Student: The target is a TNase-like domain-containing protein from Alphaproteobacteria.

Target sequence: MKRLLAIASMILLPSLAMAEMTGNPMVMNGDTMQFGEQQVSLYGVHAPMITQTCGETDDVWSCGWDAALHLEDVIAGREVVCTDLTDIGEVGDEGMHYVGRCTAEGDDLSAAMVEAGFAIPDEEMGEAYVASAIAAEEEGIGLWSGPFVDPVTYAQNGGCSCSARKKSMMENAELLEEMRAEEEATETN

Starting minibinder sequence: MLERKLFNELAKVPNKVALKFLYEISKEEPWAQNFLEQFIMAASPEEKADVLMFFVRKSLQANPEILEELAEHFIESGQEEAAKALLEYVKEEQ

A model of the two together, with the target as the first chain:
Amino acid sequence: MKRLLAIASMILLPSLAMAEMTGNPMVMNGDTMQFGEQQVSLYGVHAPMITQTCGETDDVWSCGWDAALHLEDVIAGREVVCTDLTDIGEVGDEGMHYVGRCTAEGDDLSAAMVEAGFAIPDEEMGEAYVASAIAAEEEGIGLWSGPFVDPVTYAQNGGCSCSARKKSMMENAELLEEMRAEEEATETN
Amino acid sequence: MLERKLFNELAKVPNKVALKFLYEISKEEPWAQNFLEQFIMAASPEEKADVLMFFVRKSLQANPEILEELAEHFIESGQEEAAKALLEYVKEEQ
């Protein structure tokens, strides 16, 4: 058996899908944190991916990178508690990625990111953060300091139907498929 | 500046070389799966270098031995300048 048994009884308890996660996570981007082997995304909001840039074409800034750094600053090394966990892992990755309501010493991390203008409320689950987003937009802070692509749209297609991004994604996907195929061939031989 | 030098060399690394490492390390380090996914989405050498730089910074935080493995991977893949820039950056950062 692997080292999984060190996690006492947690493997066979379905209620753990609704259990809280607590710890000092690694920030992966402005809305996602790593707790050991599992990830938790902030409830109700979306931050730009690391690769996303914002601003005018002649005044571009790395908004995805800055959003991640801001989440680190908000946490400030404090313990993070995430509750109301919903498994959003794809088939084959169940129990590996959740959305949760996360706080650091009671401070709502989703709220902090929207208030600073580094995250946008989710269209369906972000109603609680809409007023804060409007305030950030009116102040022109964070993402609202210039033009930006909606982070959800960016994650789906890079913010445009541009042929360069689609070509790059297809080439990378083909390379990964080749790597998987080579690995499978080795395993059968 | 060592960071800028590393960024410039990472931007030159062929996609297959970077993807191979991220693919293999993601089997051992669950958090690296996020970087593999972000690298796939990148549209330009500069975006890919951004993902790799953030990966380097997180590796220093999580397990610096990963960066020794990355440097070895670069050397084995013919990317000696990237390996040199990486090792200089890591030495400066600790």

Tutor: The structures and binding effects are all predicted rather than measured, so they may be mistaken.

Student: Binder P30, in helix 3, rests against target E37. Should I expect P30->R to leave binding intact, or change it?

Tutor: Expect a change for the worse, so the starting design remains the current lead. The candidate has no reliable bound arrangement. Proline's rigid ring may help shape the start of this helix.

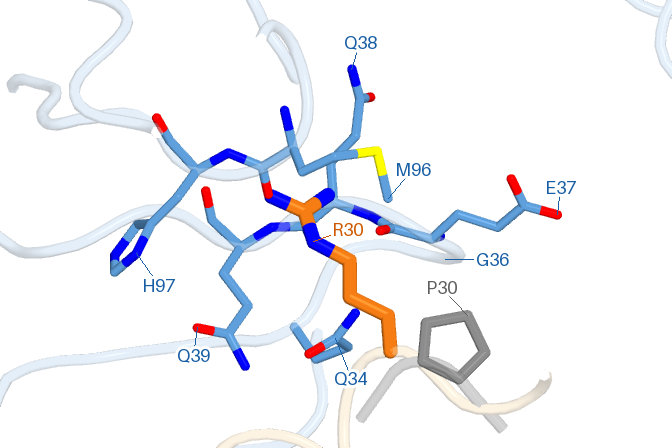
P30->R on the earlier pose near target E37, with the old side chain gray, the new one orange and target residues blue. Each close-up shows one of several predicted models, with close polar atoms joined by dashes; only those that persist from model to model count as bonds in the text.

Student: Binder F39, in helix 3, only grazes target N172. Does F39->E hold on as well as before?

Tutor: Yes, about as well in the prediction, and the mutation is not kept. The glutamate hydrogen-bonds to target N29 and the backbone of I50, and leans on I50. Nearby, binder M41 gains contacts with target N172 and A173, while binder I40, M41 and A42 lose others, so the changes may cancel.

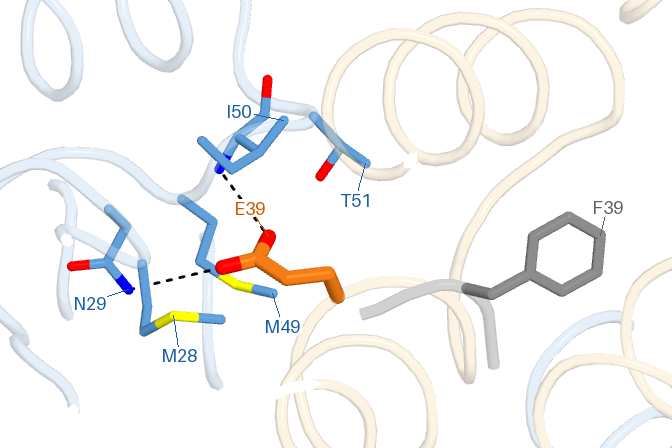
F39->E near target N29 and I50, with the old binder laid onto the new pose.

Student: Binder F54, in helix 4, nestles among target M28, I50, W65 and A68. Would F54->Y be preferred over the current lead?

Tutor: No, the current lead is predicted to bind far better. The candidate cannot be placed with confidence. This greasy patch probably has little room, or no partner, for tyrosine's hydroxyl.

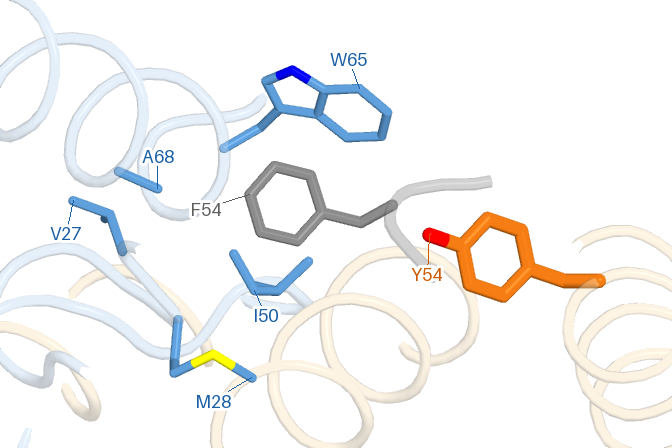
F54->Y on the earlier pose, among target M28, I50, W65 and A68.

Student: Binder I40, in helix 3, touches target N172 and hydrogen-bonds to it through its own backbone. Could I40->V give a tighter hold?

Tutor: Yes, a tighter predicted hold, and this candidate becomes the current lead. Valine, one carbon smaller, keeps both interactions, so the contacts don't explain the gain.

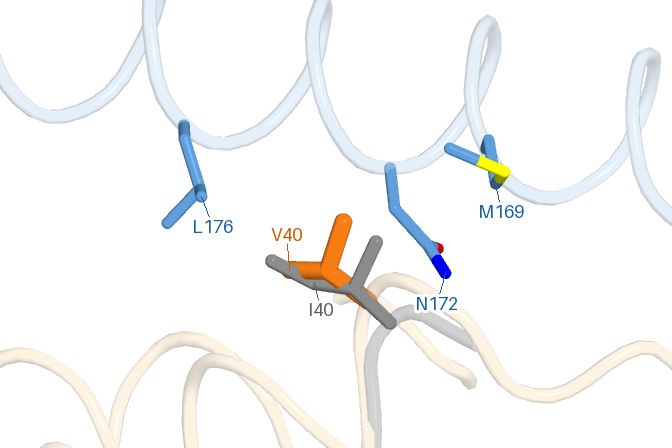
I40->V beside target M169, N172 and L176.

Student: Binder W31, in helix 3, lies across target M26, M28 and Q34. Should W31->T leave binding intact, or change it?

Tutor: Modelled binding changes greatly, for the worse. Threonine still meets target M26 and Q34 but loses M28. It probably cannot cover both methionines as the broad indole ring does.

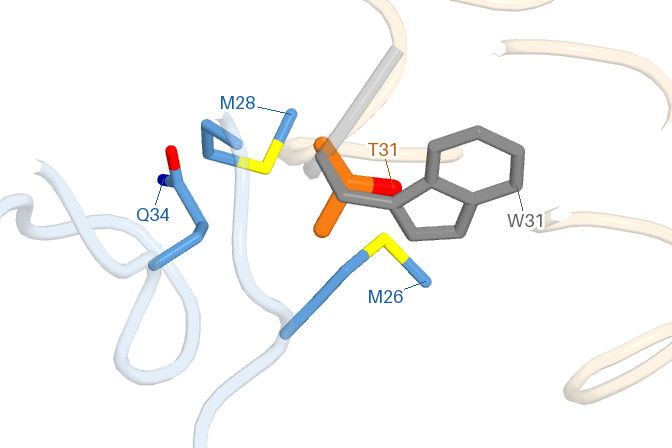
W31->T beside target M26, M28 and Q34.

Student: In the current lead, binder F54 contacts target I50, W65 and A68. Does F54->K hold on as well?

Tutor: No, it is predicted to hold on much less well, with no dependable placement. Burying a charge among those nonpolar side chains is likely to be costly.

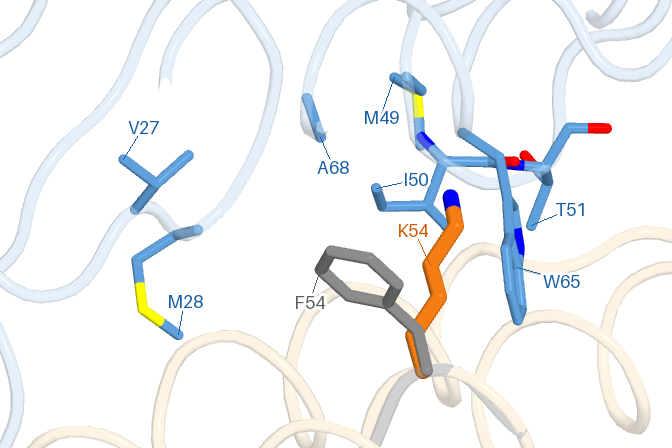
F54->K on the earlier pose, near target I50, W65 and A68.

Student: Binder V51, in helix 4, just brushes target T51. Would V51->Q be preferred for engaging the target?

Tutor: No, computed binding strongly favors the current lead. No convincing complex emerges. Since valine makes so little target contact, it may instead support the binder's own packing, which a longer, polar glutamine could disturb.

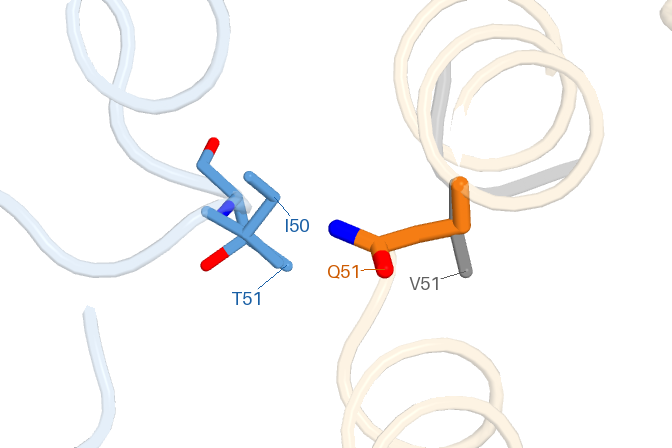
V51->Q beside target I50 and T51.

Student: Binder L19, in helix 2, touches target N172, L175 and L176. Binder K58, in helix 4, meets target M26, hydrogen-bonds to the V27 backbone and forms a salt bridge with E72. Could L19->K + K58->E tighten the hold?

Tutor: No, the expected hold is far looser, and the binder's position becomes uncertain. Lysine brings charge to the target's leucines, and glutamate would face the like-charged target E72. Either could hurt, but their effects cannot be separated here.

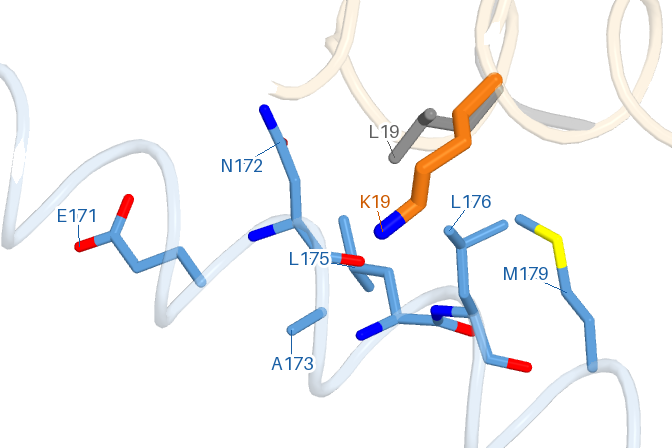
L19->K on the earlier pose, near target N172, L175 and L176.

Student: Binder Q33, in helix 3, skims target V91 and G92, while binder E46, in helix 4, has no lasting target contact. Should I expect Q33->Y + E46->R to change binding?

Tutor: Yes, predicted binding changes for the better, and both mutations join the current lead. The tyrosine ring settles against target V91 and G92, and the arginine hydrogen-bonds to the backbone of target T51. Either or both could account for the gain.

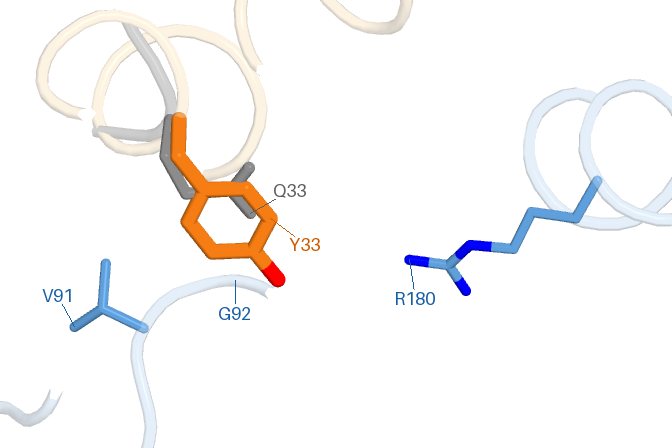
Q33->Y near target V91, G92 and R180.

Student: Binder L10, in helix 1, makes no consistent contact with the target. Does L10->F hold on as well as before?

Tutor: Yes, and even better in the model, so it is carried forward. Phenylalanine also stays off the target, though binder R57 now reaches target L69. A shift in helix packing is possible, but no direct contact explains the result.

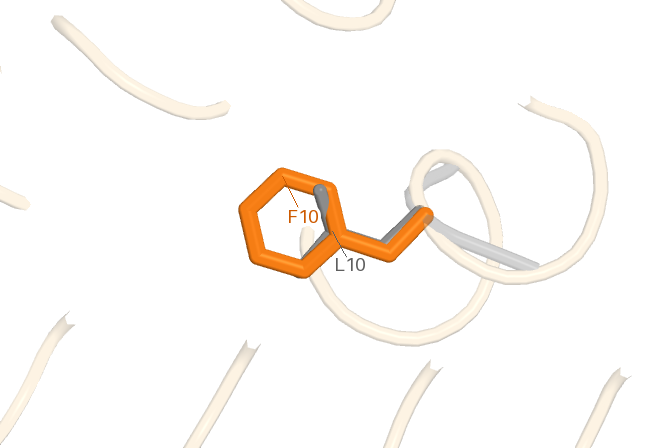
L10->F, with no target residue close enough to be drawn.

Student: Binder W31 still covers target M26, M28 and Q34. Would W31->T, made in this new background, be preferred over the current lead?

Tutor: No, the current lead is again predicted to bind far better. Threonine loses target M28 as before, and binder Y33 also slips off target G92. The gains elsewhere apparently cannot replace the large ring.

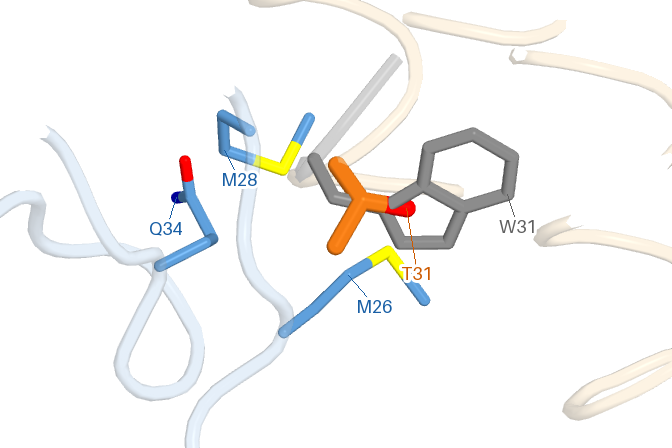
W31->T with target M26, M28 and Q34.

Student: Binder L19 now rests on target N172 and L175, and binder K48, in helix 4, has no regular target partner. Could L19->N + K48->Q give a tighter hold?

Tutor: No, the computed hold is looser. Asparagine only grazes those target residues, and binder Y33 loses target G92, although binder Q38 gains a hydrogen bond to the target M28 backbone. Lost nonpolar packing at position 19 is a plausible cause, but K48->Q may contribute.

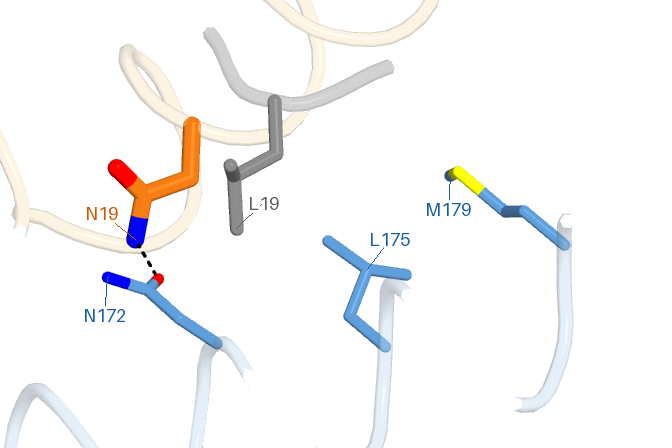
L19->N near target N172, L175 and M179.

Student: Binder P30 still sits against target E37. Should P30->L leave binding intact, or change it?

Tutor: Expect a large change for the worse. Leucine keeps the contact with target E37, while binder Y33 loses target G92. With arginine also faring poorly here, proline's backbone geometry may matter more than the contact itself.

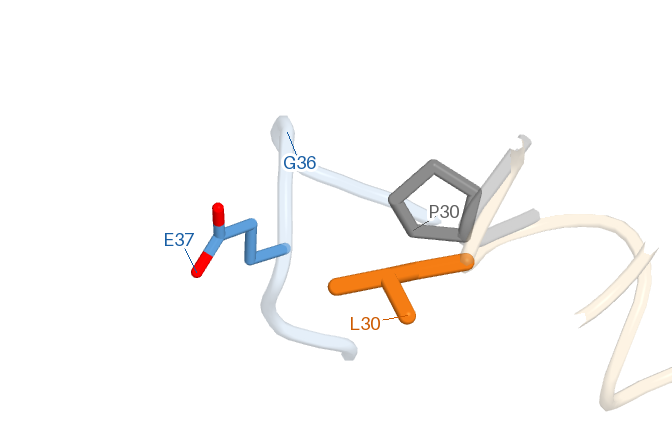
P30->L beside target G36 and E37.

Student: Binder L36, in helix 3, leans on target L176. Does L36->E still hold on as well?

Tutor: Yes, about as well by prediction, and the current lead stays unchanged. Glutamate still touches target L176, perhaps through its nonpolar stem, and the backbone of binder A42 gains a hydrogen bond to target N172.

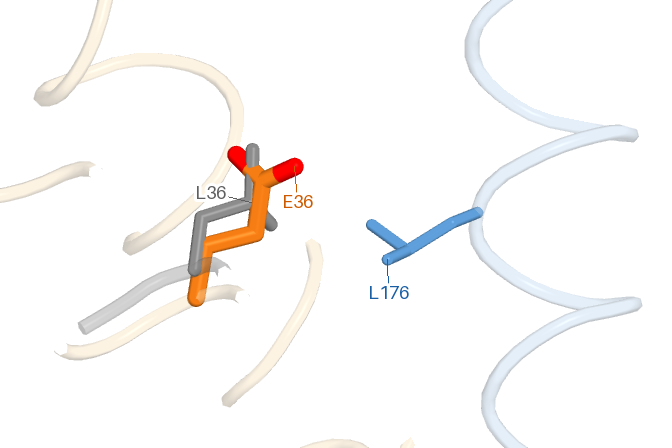
L36->E beside target L176.

Student: Binder Q38, in helix 3, contacts target I50, and the backbone of binder A42, in the following loop, hydrogen-bonds to target S168. Would Q38->K + A42->G be preferred?

Tutor: No, the current lead has far better modelled binding. The candidate finds no trustworthy docking position. Lysine may sit poorly beside target I50, or glycine may loosen the loop, but neither mutation is tested alone.

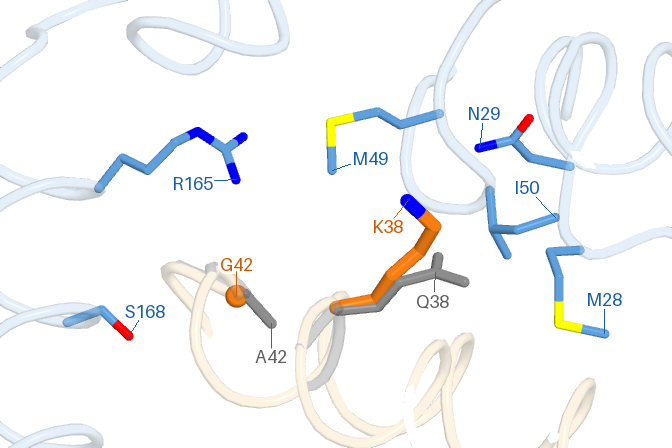
Q38->K + A42->G on the earlier pose, near target I50, R165 and S168.

Student: Binder F54 is now surrounded by target M28, I50, W65 and A68. Could F54->L tighten the hold?

Tutor: No, the predicted hold is much looser. Leucine retains only target I50. Being hydrophobic seems insufficient: taken with tyrosine and lysine, this suggests the site needs a flat, wholly nonpolar ring.

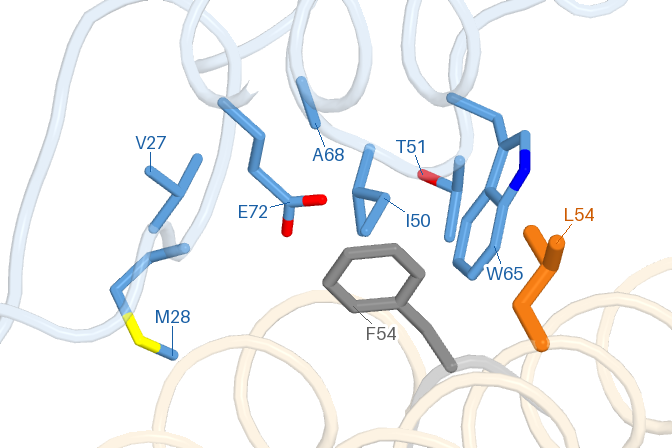
F54->L among target M28, I50, W65 and A68.

Student: Which design comes out best overall?

Tutor: The one carrying L10->F + Q33->Y + I40->V + E46->R. It is predicted to bind far better than the start, with moderate confidence in its interface.

Final sequence: MLERKLFNEFAKVPNKVALKFLYEISKEEPWAYNFLEQFVMAASPREKADVLMFFVRKSLQANPEILEELAEHFIESGQEEAAKALLEYVKEEQ

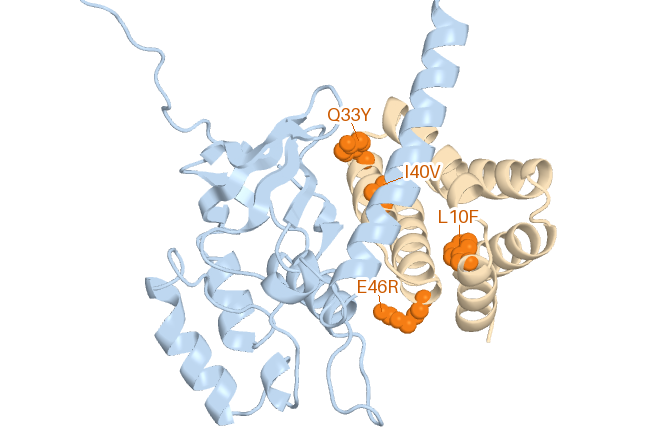
The whole final complex, with the target pale blue, the binder pale orange and side chains that differ from the start as orange spheres.

Student: So what does this target want from a binder?

Tutor: The predictions most clearly favor two aromatic anchors: binder F54 among target M28, I50, W65 and A68, and binder W31 across target M26, M28 and Q34. They also favor proline at binder position 30, valine at 40 and phenylalanine at 10, for reasons the contacts leave open. Binder Y33 and R46 are favored as a pair, though only the tyrosine keeps steady target contact in the final model.

Around these, binder L19 and Y23 lie along the target helix bearing L175, L176 and M179. Salt bridges join binder K27 to target E183, binder E47 to target R165, and binder R57 and K58 to target E72. None of these positions is tested alone.

Glutamate is tolerated at binder positions 36 and 39, without predicted benefit. The predictions argue against shrinking binder W31, replacing P30, making V51 polar, or giving position 54 a hydroxyl, a charge or a smaller side chain. Less directly, the paired mutations caution against a polar residue at binder position 19, a reversed charge at 58, and lysine at 38 with glycine at 42.